# Editing an antibody Fv against a Francisella S1 domain protein

The target is the S1 RNA-binding domain-containing protein of Francisella tularensis.

Target sequence: ALSMKQLSEDPFKNFINIHPKGSLVTGKVTKVQDNGAVVMLDEDNNIDGFIRISEISAEHTKDVRDELSEGQQVEARIINIDAKKRRNTLS

Starting Fv, numbered sequentially along each chain: VH: EVQLLESGGGLVQPGGSLRLSCAVSGITSNIGKMNWVRQAPGKGLEWIGIIRNSGSTNYATWAKGRFTISRDNSKNTVYLQMNSLRAEDTAVYYCARNNTIRLRSKDMALWGQGTLVTVSS VL: DIQMTQSPSSVSASVGDRVTITCQSSPSISDYGLSWYQQKPGKAPKLLIYEASSLQSGVPSRFSGSGSGTDFTLTISSLQPEDFATYYCGGYDSSTRTSTFGGGTKVEIK

Predicted complex (target, then binder):
């Protein structure tokens, strides 16, 4: 039988239940890399997502820093969920 | 509330130089992508150039070589350096900020009030 | 630089009229790069429509945008007295990473 502790134990699964694939989420860019950017989605539970460089611009830009900076609030759609690695892929 | 305020406009003689400032207030993050746009009296809008989050810039072909956009993130300010000014550069100069929330945004969502530059003998 | 050809250059219309303004790009552009702006005398431009057809927050629903590729349209479904203004399209060229405005359309109320 499930307990109240078991129902709240996995914040990643709770996040996915609220924000399934295809939903819009808002987050804060925490790191800008050559291949994309890390976005904090839930700071309390340390849930983040990743935006690949191809999703940041339809242009043929090669510099993520042209479009995004650390600390920037962004709205993005969840396009993939890797439950094993506990990572969201965003667009 | 984010606001943009241009300053530094005024009267300048032909051949002169002028640096305009665009101060960004009310933000807790970086400035974002910033544009300069001008409008001569009775004329339409004319895009000058953009400075991006990285500091990289792009300019309208007519502006290259005479106009330079720069930024100082510690002051939340963007600049337009204008050199070799001519009478046809007389205009109201606006700064405009792209939307910062939507990815791939190209729209100039927020505008300053403008600063007048008059190039005359 | 891309060309943004806007027409008509002016229109005189009555309150309640439907007003249509067009903007043609050469070459074609992505819908993400097309915006519409309103400017009243002595004021800065104001964003109305972004991404060709999306309504900016706080803009009345009588404003709408449509089109794609090379042909874009701004429509005011029922002109109001406060819509007396000049309207501009703005286009972004992803290949040069530059923007261009259309020549503007002055809407005058009879």
């Amino acid at each position: 039988a499930l307990s109240m502790k078991q129902l709240s134990e996995d914040p990643f699964k709770n996040f996915i239940n609220i924000h399934p694939k295809g939903s819009l989420v808002t987050g804060k860019v925490t790191k800008v890399q050559d291949n994309g950017a890390v976005v904090m989605l839930d700071e309390d539970n340390n849930i983040d997502g990743f935006i690949r460089i191809s999703e940041i611009s339809a242009e043929h830009t090669k510099d993520v820093r042209d479009e995004l900076s650390e600390g920037q609030q962004v709205e993005a759609r969840i396009i993939n969920i890797d439950a094993k690695k506990r990572r969201n892929t965003l667009s | 509330e984010v606001q943009l305020l241009e300053s530094g406009g005024g009267l300048v003689q032909p051949g002169g130089s002028l640096r305009l400032s665009c101060a960004v207030s009310g933000i807790t993050s970086n400035i974002g992508k910033m544009n300069w746009v001008r409008q001569a009296p009775g004329k339409g809008l004319e895009w000058i150039g953009i400075i991006r989050n990285s500091g990289s810039t792009n300019y309208a072909t007519w502006a290259k070589g005479r106009f330079t956009i720069s930024r100082d993130n510690s002051k939340n300010t963007v600049y337009l350096q204008m050199n070799s000014l001519r009478a046809e550069d007389t205009a109201v100069y606006y700064c405009a900020r792209n939307n910062t929330i939507r990815l791939r945004s190209k729209d100039m969502a927020l505008w300053g009030q403008g600063t007048l530059v008059t190039v005359s003998s | 630089d891309i060309q943004m050809t806007q027409s008509p250059s002016s229109v005189s219309a009555s309150v309640g009229d439907r007003v249509t303004i067009t903007c043609q790009s050469s070459p074609s552009i992505s819908d993400y790069g097309l915006s519409w702006y309103q400017q009243k005398p002595g004021k800065a431009p104001k964003l109305l429509i972004y991404e060709a057809s999306s309504l900016q927050s706080g803009v009345p629903s009588r404003f709408s945008g449509s089109g794609s590729g090379t042909d874009f349209t701004l429509t005011i479904s029922s002109l109001q007295p406060e819509d007396f203004a000049t309207y501009y399209c703005g286009g972004y060229d992803s290949s040069t990473r530059t923007s261009t405005f259309g020549g503007g359309t002055k809407v005058e109320i009879k």

All structures and binding outcomes here are computed predictions, not measurements.

## Round 1: light Tyr92→Phe + Ser94→Tyr

How would you describe the impact of these edits on binding?

Prediction: Negative, most likely. Both original residues lie against target Glu59, and light Tyr92 hydrogen-bonds to it. The variant has no reliable pose, so the missing hydroxyl at 92 and the added bulk at 94 both remain suspects.

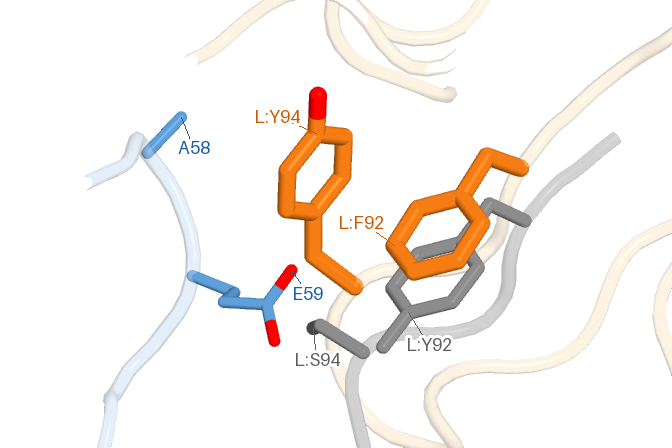
Light Tyr92→Phe + Ser94→Tyr near target Ala58 and Glu59, with old side chains gray, new ones orange and target residues blue. The close-ups each come from a single predicted structure, whose polar contacts are dashed; the text follows the consensus of the predictions, so the two can differ.

## Round 2: heavy Asn53→Ala + Ile101→Tyr

If I introduce this pair, does binding go down?

Prediction: Yes, it is expected to drop. Heavy Asn53 hydrogen-bonds to target Ser69 and Gln72, while heavy Ile101 lies along the target's Gln73–Glu75 strand. Alanine lacks the polar group and tyrosine may crowd the strand, but the new contacts are uncertain.

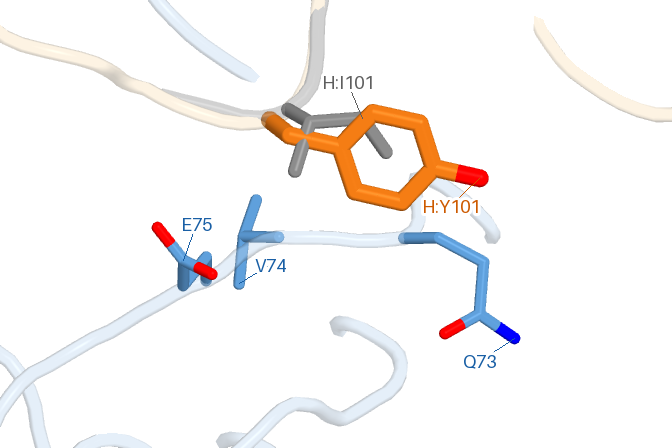
Heavy Ile101→Tyr beside target Gln73, Val74 and Glu75.

## Round 3: heavy Arg104→His

After this edit, how well does the antibody bind?

Prediction: Probably less well than before. Heavy Arg104 forms a salt bridge with target Glu55 and hydrogen-bonds to its backbone. No dependable pose emerges, but histidine, shorter and mostly neutral, is presumably a poor substitute.

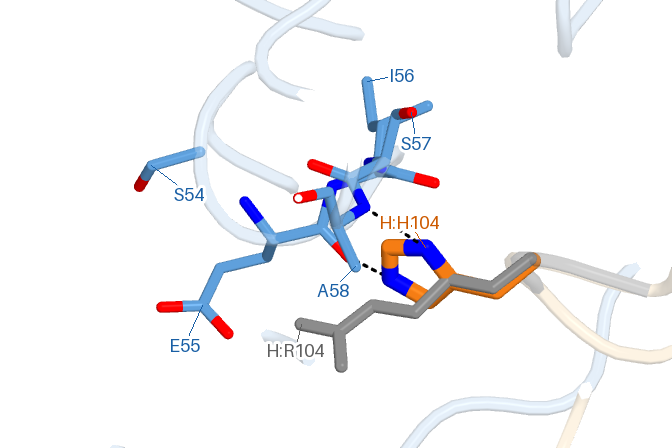
Heavy Arg104→His beside target Ser54 through Ala58.

## Round 4: heavy Asn30→His + Ser54→Asn

If this variant were made, would it lose grip on the target?

Prediction: No, its modelled grip stays about the same. Heavy His30 gives up a hydrogen bond to target Ser69 but touches Gln72, while heavy Asn54 adds a bond to target Asp63. Gains and losses may cancel, and the starting design remains the template.

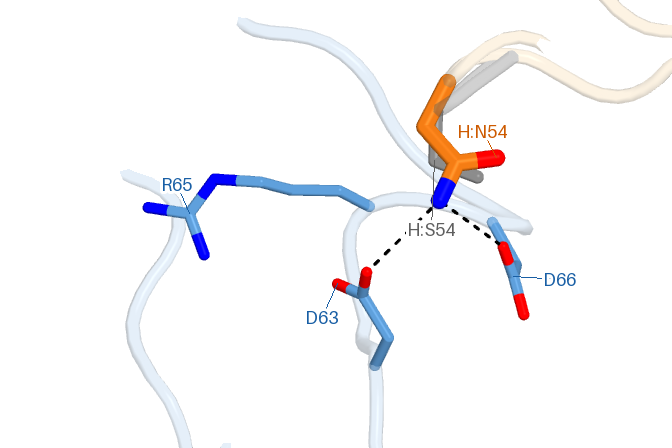
Heavy Ser54→Asn with target Asp63, Arg65 and Asp66.

## Round 5: heavy Lys33→His + Ile101→Tyr

How would these edits change the interaction with the target?

Prediction: They would likely weaken it. Histidine is unlikely to preserve heavy Lys33's salt bridge to target Glu67, and tyrosine again replaces the isoleucine on the target's strand. The variant cannot be placed reliably, and either edit could be responsible.

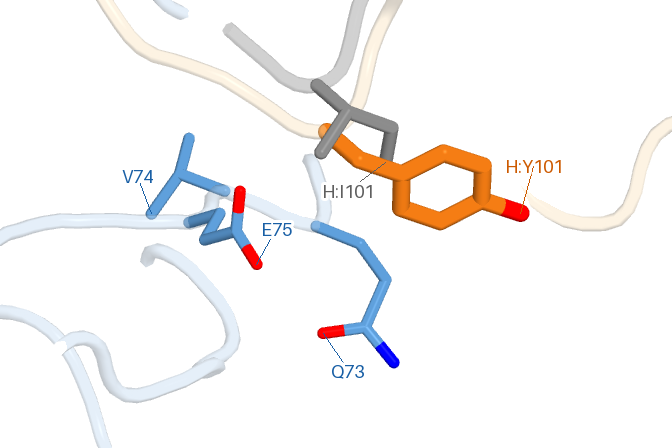
Heavy Ile101→Tyr along target Gln73 through Glu75.

## Round 6: heavy Arg52→Gly + Arg104→His

What impact does replacing these arginines have on binding?

Prediction: Negative, most likely. Heavy Arg52 pairs with target Glu67, and heavy Arg104 with target Glu55. The new arrangement is unresolved, but losing positive charge plausibly costs attraction to this acidic surface.

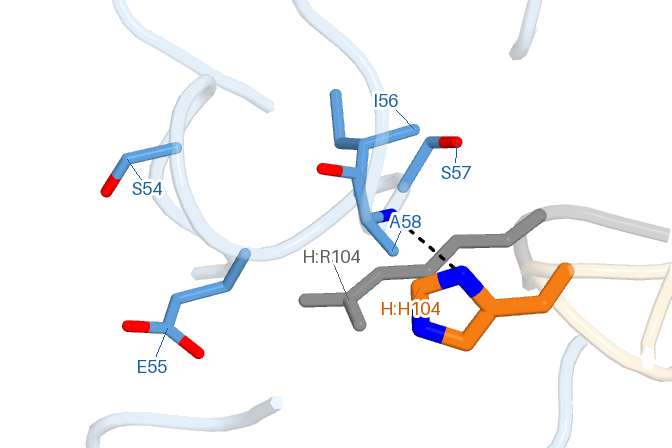
Heavy Arg104→His near target Glu55, Ile56 and Ser57.

## Round 7: heavy Leu103→Tyr

So if I introduce this tyrosine, does binding go down?

Prediction: No, predicted binding rises sharply. Heavy Leu103 touches target Ile51 and Val74. Tyrosine keeps those contacts, reaches target Ile56 and Leu68, and hydrogen-bonds to the backbone of Ser91. Its larger ring appears to fill this hydrophobic patch more completely. The edit joins the template.

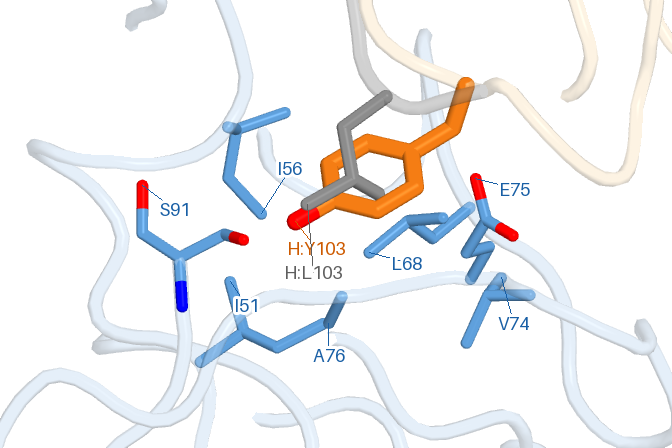
Heavy Leu103→Tyr among target Ile51, Ile56, Leu68, Val74 and Ser91.

## Round 8: heavy Asn53→Lys

With lysine here, how well does the antibody bind?

Prediction: Probably less well than the template. Lysine keeps the backbone bond to target Asp66 and reaches Gln72, but its packing shifts from Asp66 to Leu68. Heavy Thr100 also stops resting against target Gln72. These small exchanges do not clearly explain the decline.

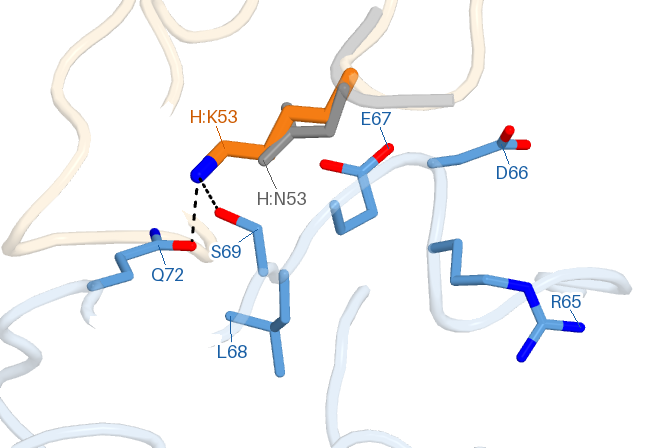
Heavy Asn53→Lys near target Asp66, Leu68, Ser69 and Gln72.

## Round 9: heavy Thr100→Ser + Arg104→Lys

Would this variant lose grip on the target?

Prediction: No, its grip is expected to tighten. Heavy Ser100 holds target Gln72 as threonine does. Heavy Lys104 trades arginine's contacts with target Glu55 and Ser57 for a hydrogen bond to Ser91, while heavy Tyr103 loses its own bond there. The contacts offer no clear reason for the gain. Both edits enter the template.

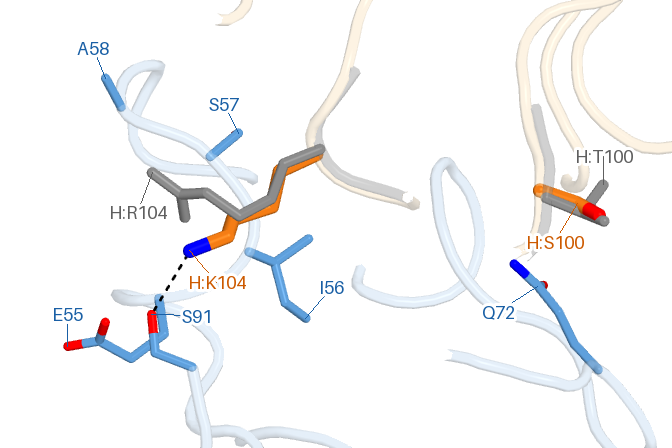
Heavy Thr100→Ser + Arg104→Lys with target Glu55, Ser57, Gln72 and Ser91.

## Round 10: heavy Lys33→Ser + Lys104→Arg

How would this pair change the interaction?

Prediction: It would likely weaken it greatly. Heavy Ser33 loses the salt bridge to target Glu67 and only grazes Asp66. Heavy Arg52 loses its bridge too, and heavy Asn53 lets go of target Asp66. Heavy Arg104 resumes its earlier contacts, so the lost charge at 33 is the likelier cause, though it is not tested alone.

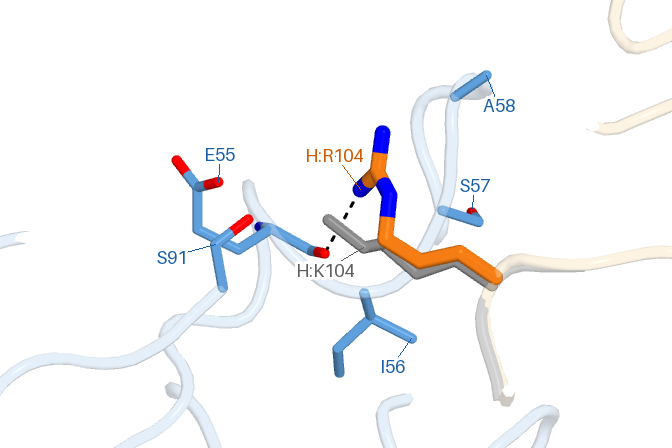
Heavy Lys104→Arg near target Glu55, Ser57 and Ser91.

## Round 11: heavy Asn53→Pro + light Ser94→Gly

How would you describe the effect of these edits on binding?

Prediction: Positive, most likely. Heavy Pro53 still rests on target Asp66 but gives up hydrogen bonds to Asp66, Ser69 and Gln72, and light Gly94 scarcely reaches target Glu59. Elsewhere, heavy Lys106 gains a bond to target Ser57, and light Arg97 settles against target Asp66. Proline may stiffen its loop, or glycine may let neighbours adjust, but neither is tested separately. Both are carried forward.

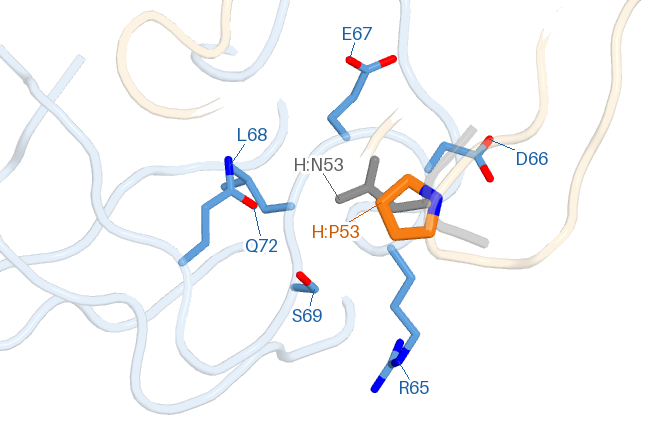
Heavy Asn53→Pro beside target Asp66, Glu67, Ser69 and Gln72.

## Round 12: heavy Lys106→Glu

If I reverse this charge, does binding go down?

Prediction: Yes, computed binding drops. Heavy Lys106 forms salt bridges with target Glu59 and Glu67. Glutamate instead puts a negative charge near Glu67, which probably repels it. Light Tyr92 and Arg97 also lose their hold on target Glu59.

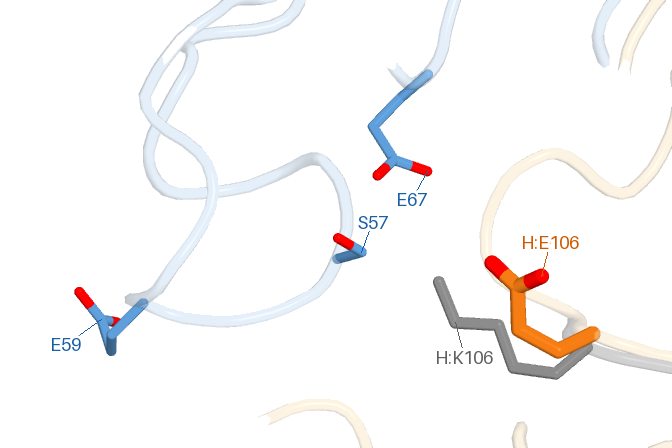
Heavy Lys106→Glu with target Ser57, Glu59 and Glu67.

## Round 13: heavy Ile101→Arg + light Tyr92→Arg

After these edits, how well does the antibody bind?

Prediction: Probably far less well than before. They replace heavy Ile101 on the target's Gln73–Glu75 strand and light Tyr92 on target Glu59, and no trustworthy pose results. Even beside acidic residues, extra positive charge apparently cannot replace a close fit.

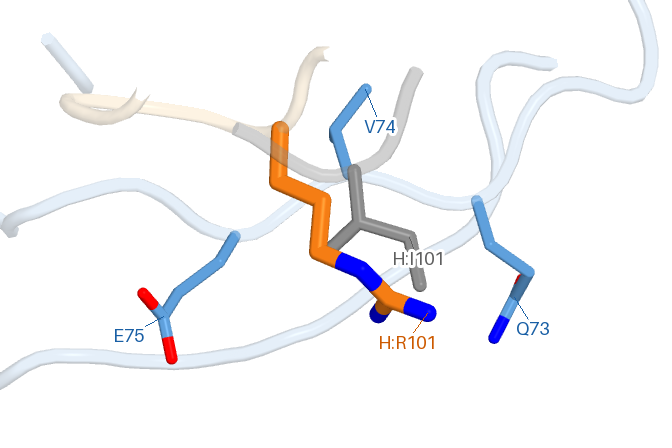
Heavy Ile101→Arg laid onto the template's pose, beside target Gln73, Val74 and Glu75.

## Round 14: heavy Lys104→Tyr + light Arg97→Thr

If this variant were made, would it lose grip?

Prediction: Yes, its modelled grip loosens greatly. In the template, heavy Lys104 bonds to target Ser91, and light Arg97 forms salt bridges with target Glu59, Asp66 and Glu67. Neutral threonine cannot supply those bridges, and tyrosine may fit poorly, but the pose is too uncertain to tell.

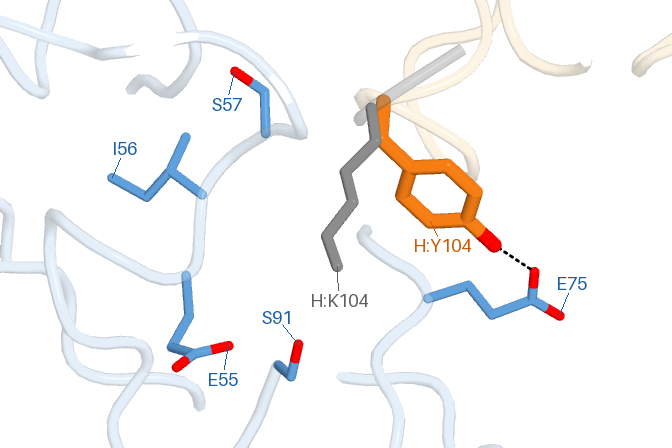
Heavy Lys104→Tyr near target Glu55, Ser57, Glu75 and Ser91.

## Round 15: heavy Arg52→Thr + light Arg97→Glu

How would these edits change the interaction with the target?

Prediction: They would likely weaken it severely. Heavy Thr52 still touches target Asp66 but has no salt bridge to Glu67. Light Glu97 pairs with target Lys62, yet loses arginine's bridges and sits near the like-charged Glu67. The new pairing seems too little compensation.

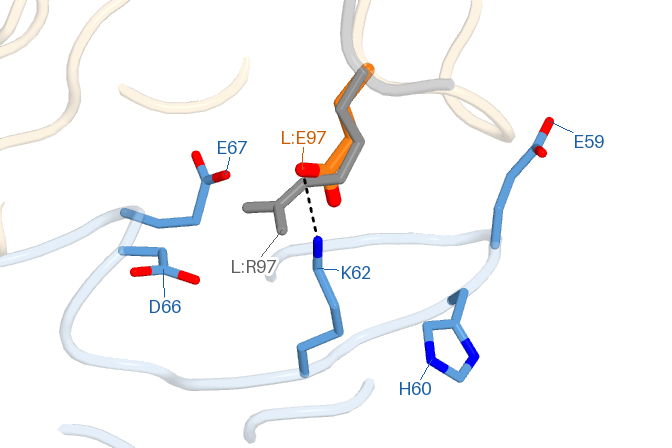
Light Arg97→Glu among target Glu59, Lys62, Asp66 and Glu67.

## Which design comes out best?

The best design carries heavy Asn53→Pro + Thr100→Ser + Leu103→Tyr + Arg104→Lys and light Ser94→Gly. It is predicted to bind far better than the start, with a confidently modelled interface.

Its sequence: VH: EVQLLESGGGLVQPGGSLRLSCAVSGITSNIGKMNWVRQAPGKGLEWIGIIRPSGSTNYATWAKGRFTISRDNSKNTVYLQMNSLRAEDTAVYYCARNNSIRYKSKDMALWGQGTLVTVSS VL: DIQMTQSPSSVSASVGDRVTITCQSSPSISDYGLSWYQQKPGKAPKLLIYEASSLQSGVPSRFSGSGSGTDFTLTISSLQPEDFATYYCGGYDGSTRTSTFGGGTKVEIK

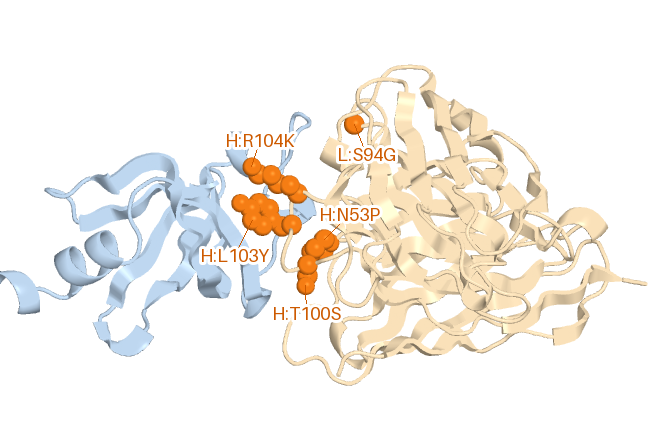
The final complex, with the target pale blue, the binder pale orange and side chains that differ from the start as orange spheres.

## What does this target want from a binder?

The predictions favor a large aromatic side chain at heavy 103, where tyrosine covers target Ile51, Ile56, Leu68 and Val74. They also favor positive charges around target Glu59, Asp66 and Glu67, supplied by heavy Lys33, Arg52 and Lys106 and light Arg97.

Heavy Ile101 on the target's strand and light Tyr92 on target Glu59 appear worth keeping, although each is changed only alongside another edit. Heavy Ser100 with Lys104, and heavy Pro53 with light Gly94, are favored as pairs.

The predictions argue against removing or reversing the charges facing the acidic patch, against histidine at heavy 104 or lysine at heavy 53, and, less certainly, against bulkier residues at heavy 101.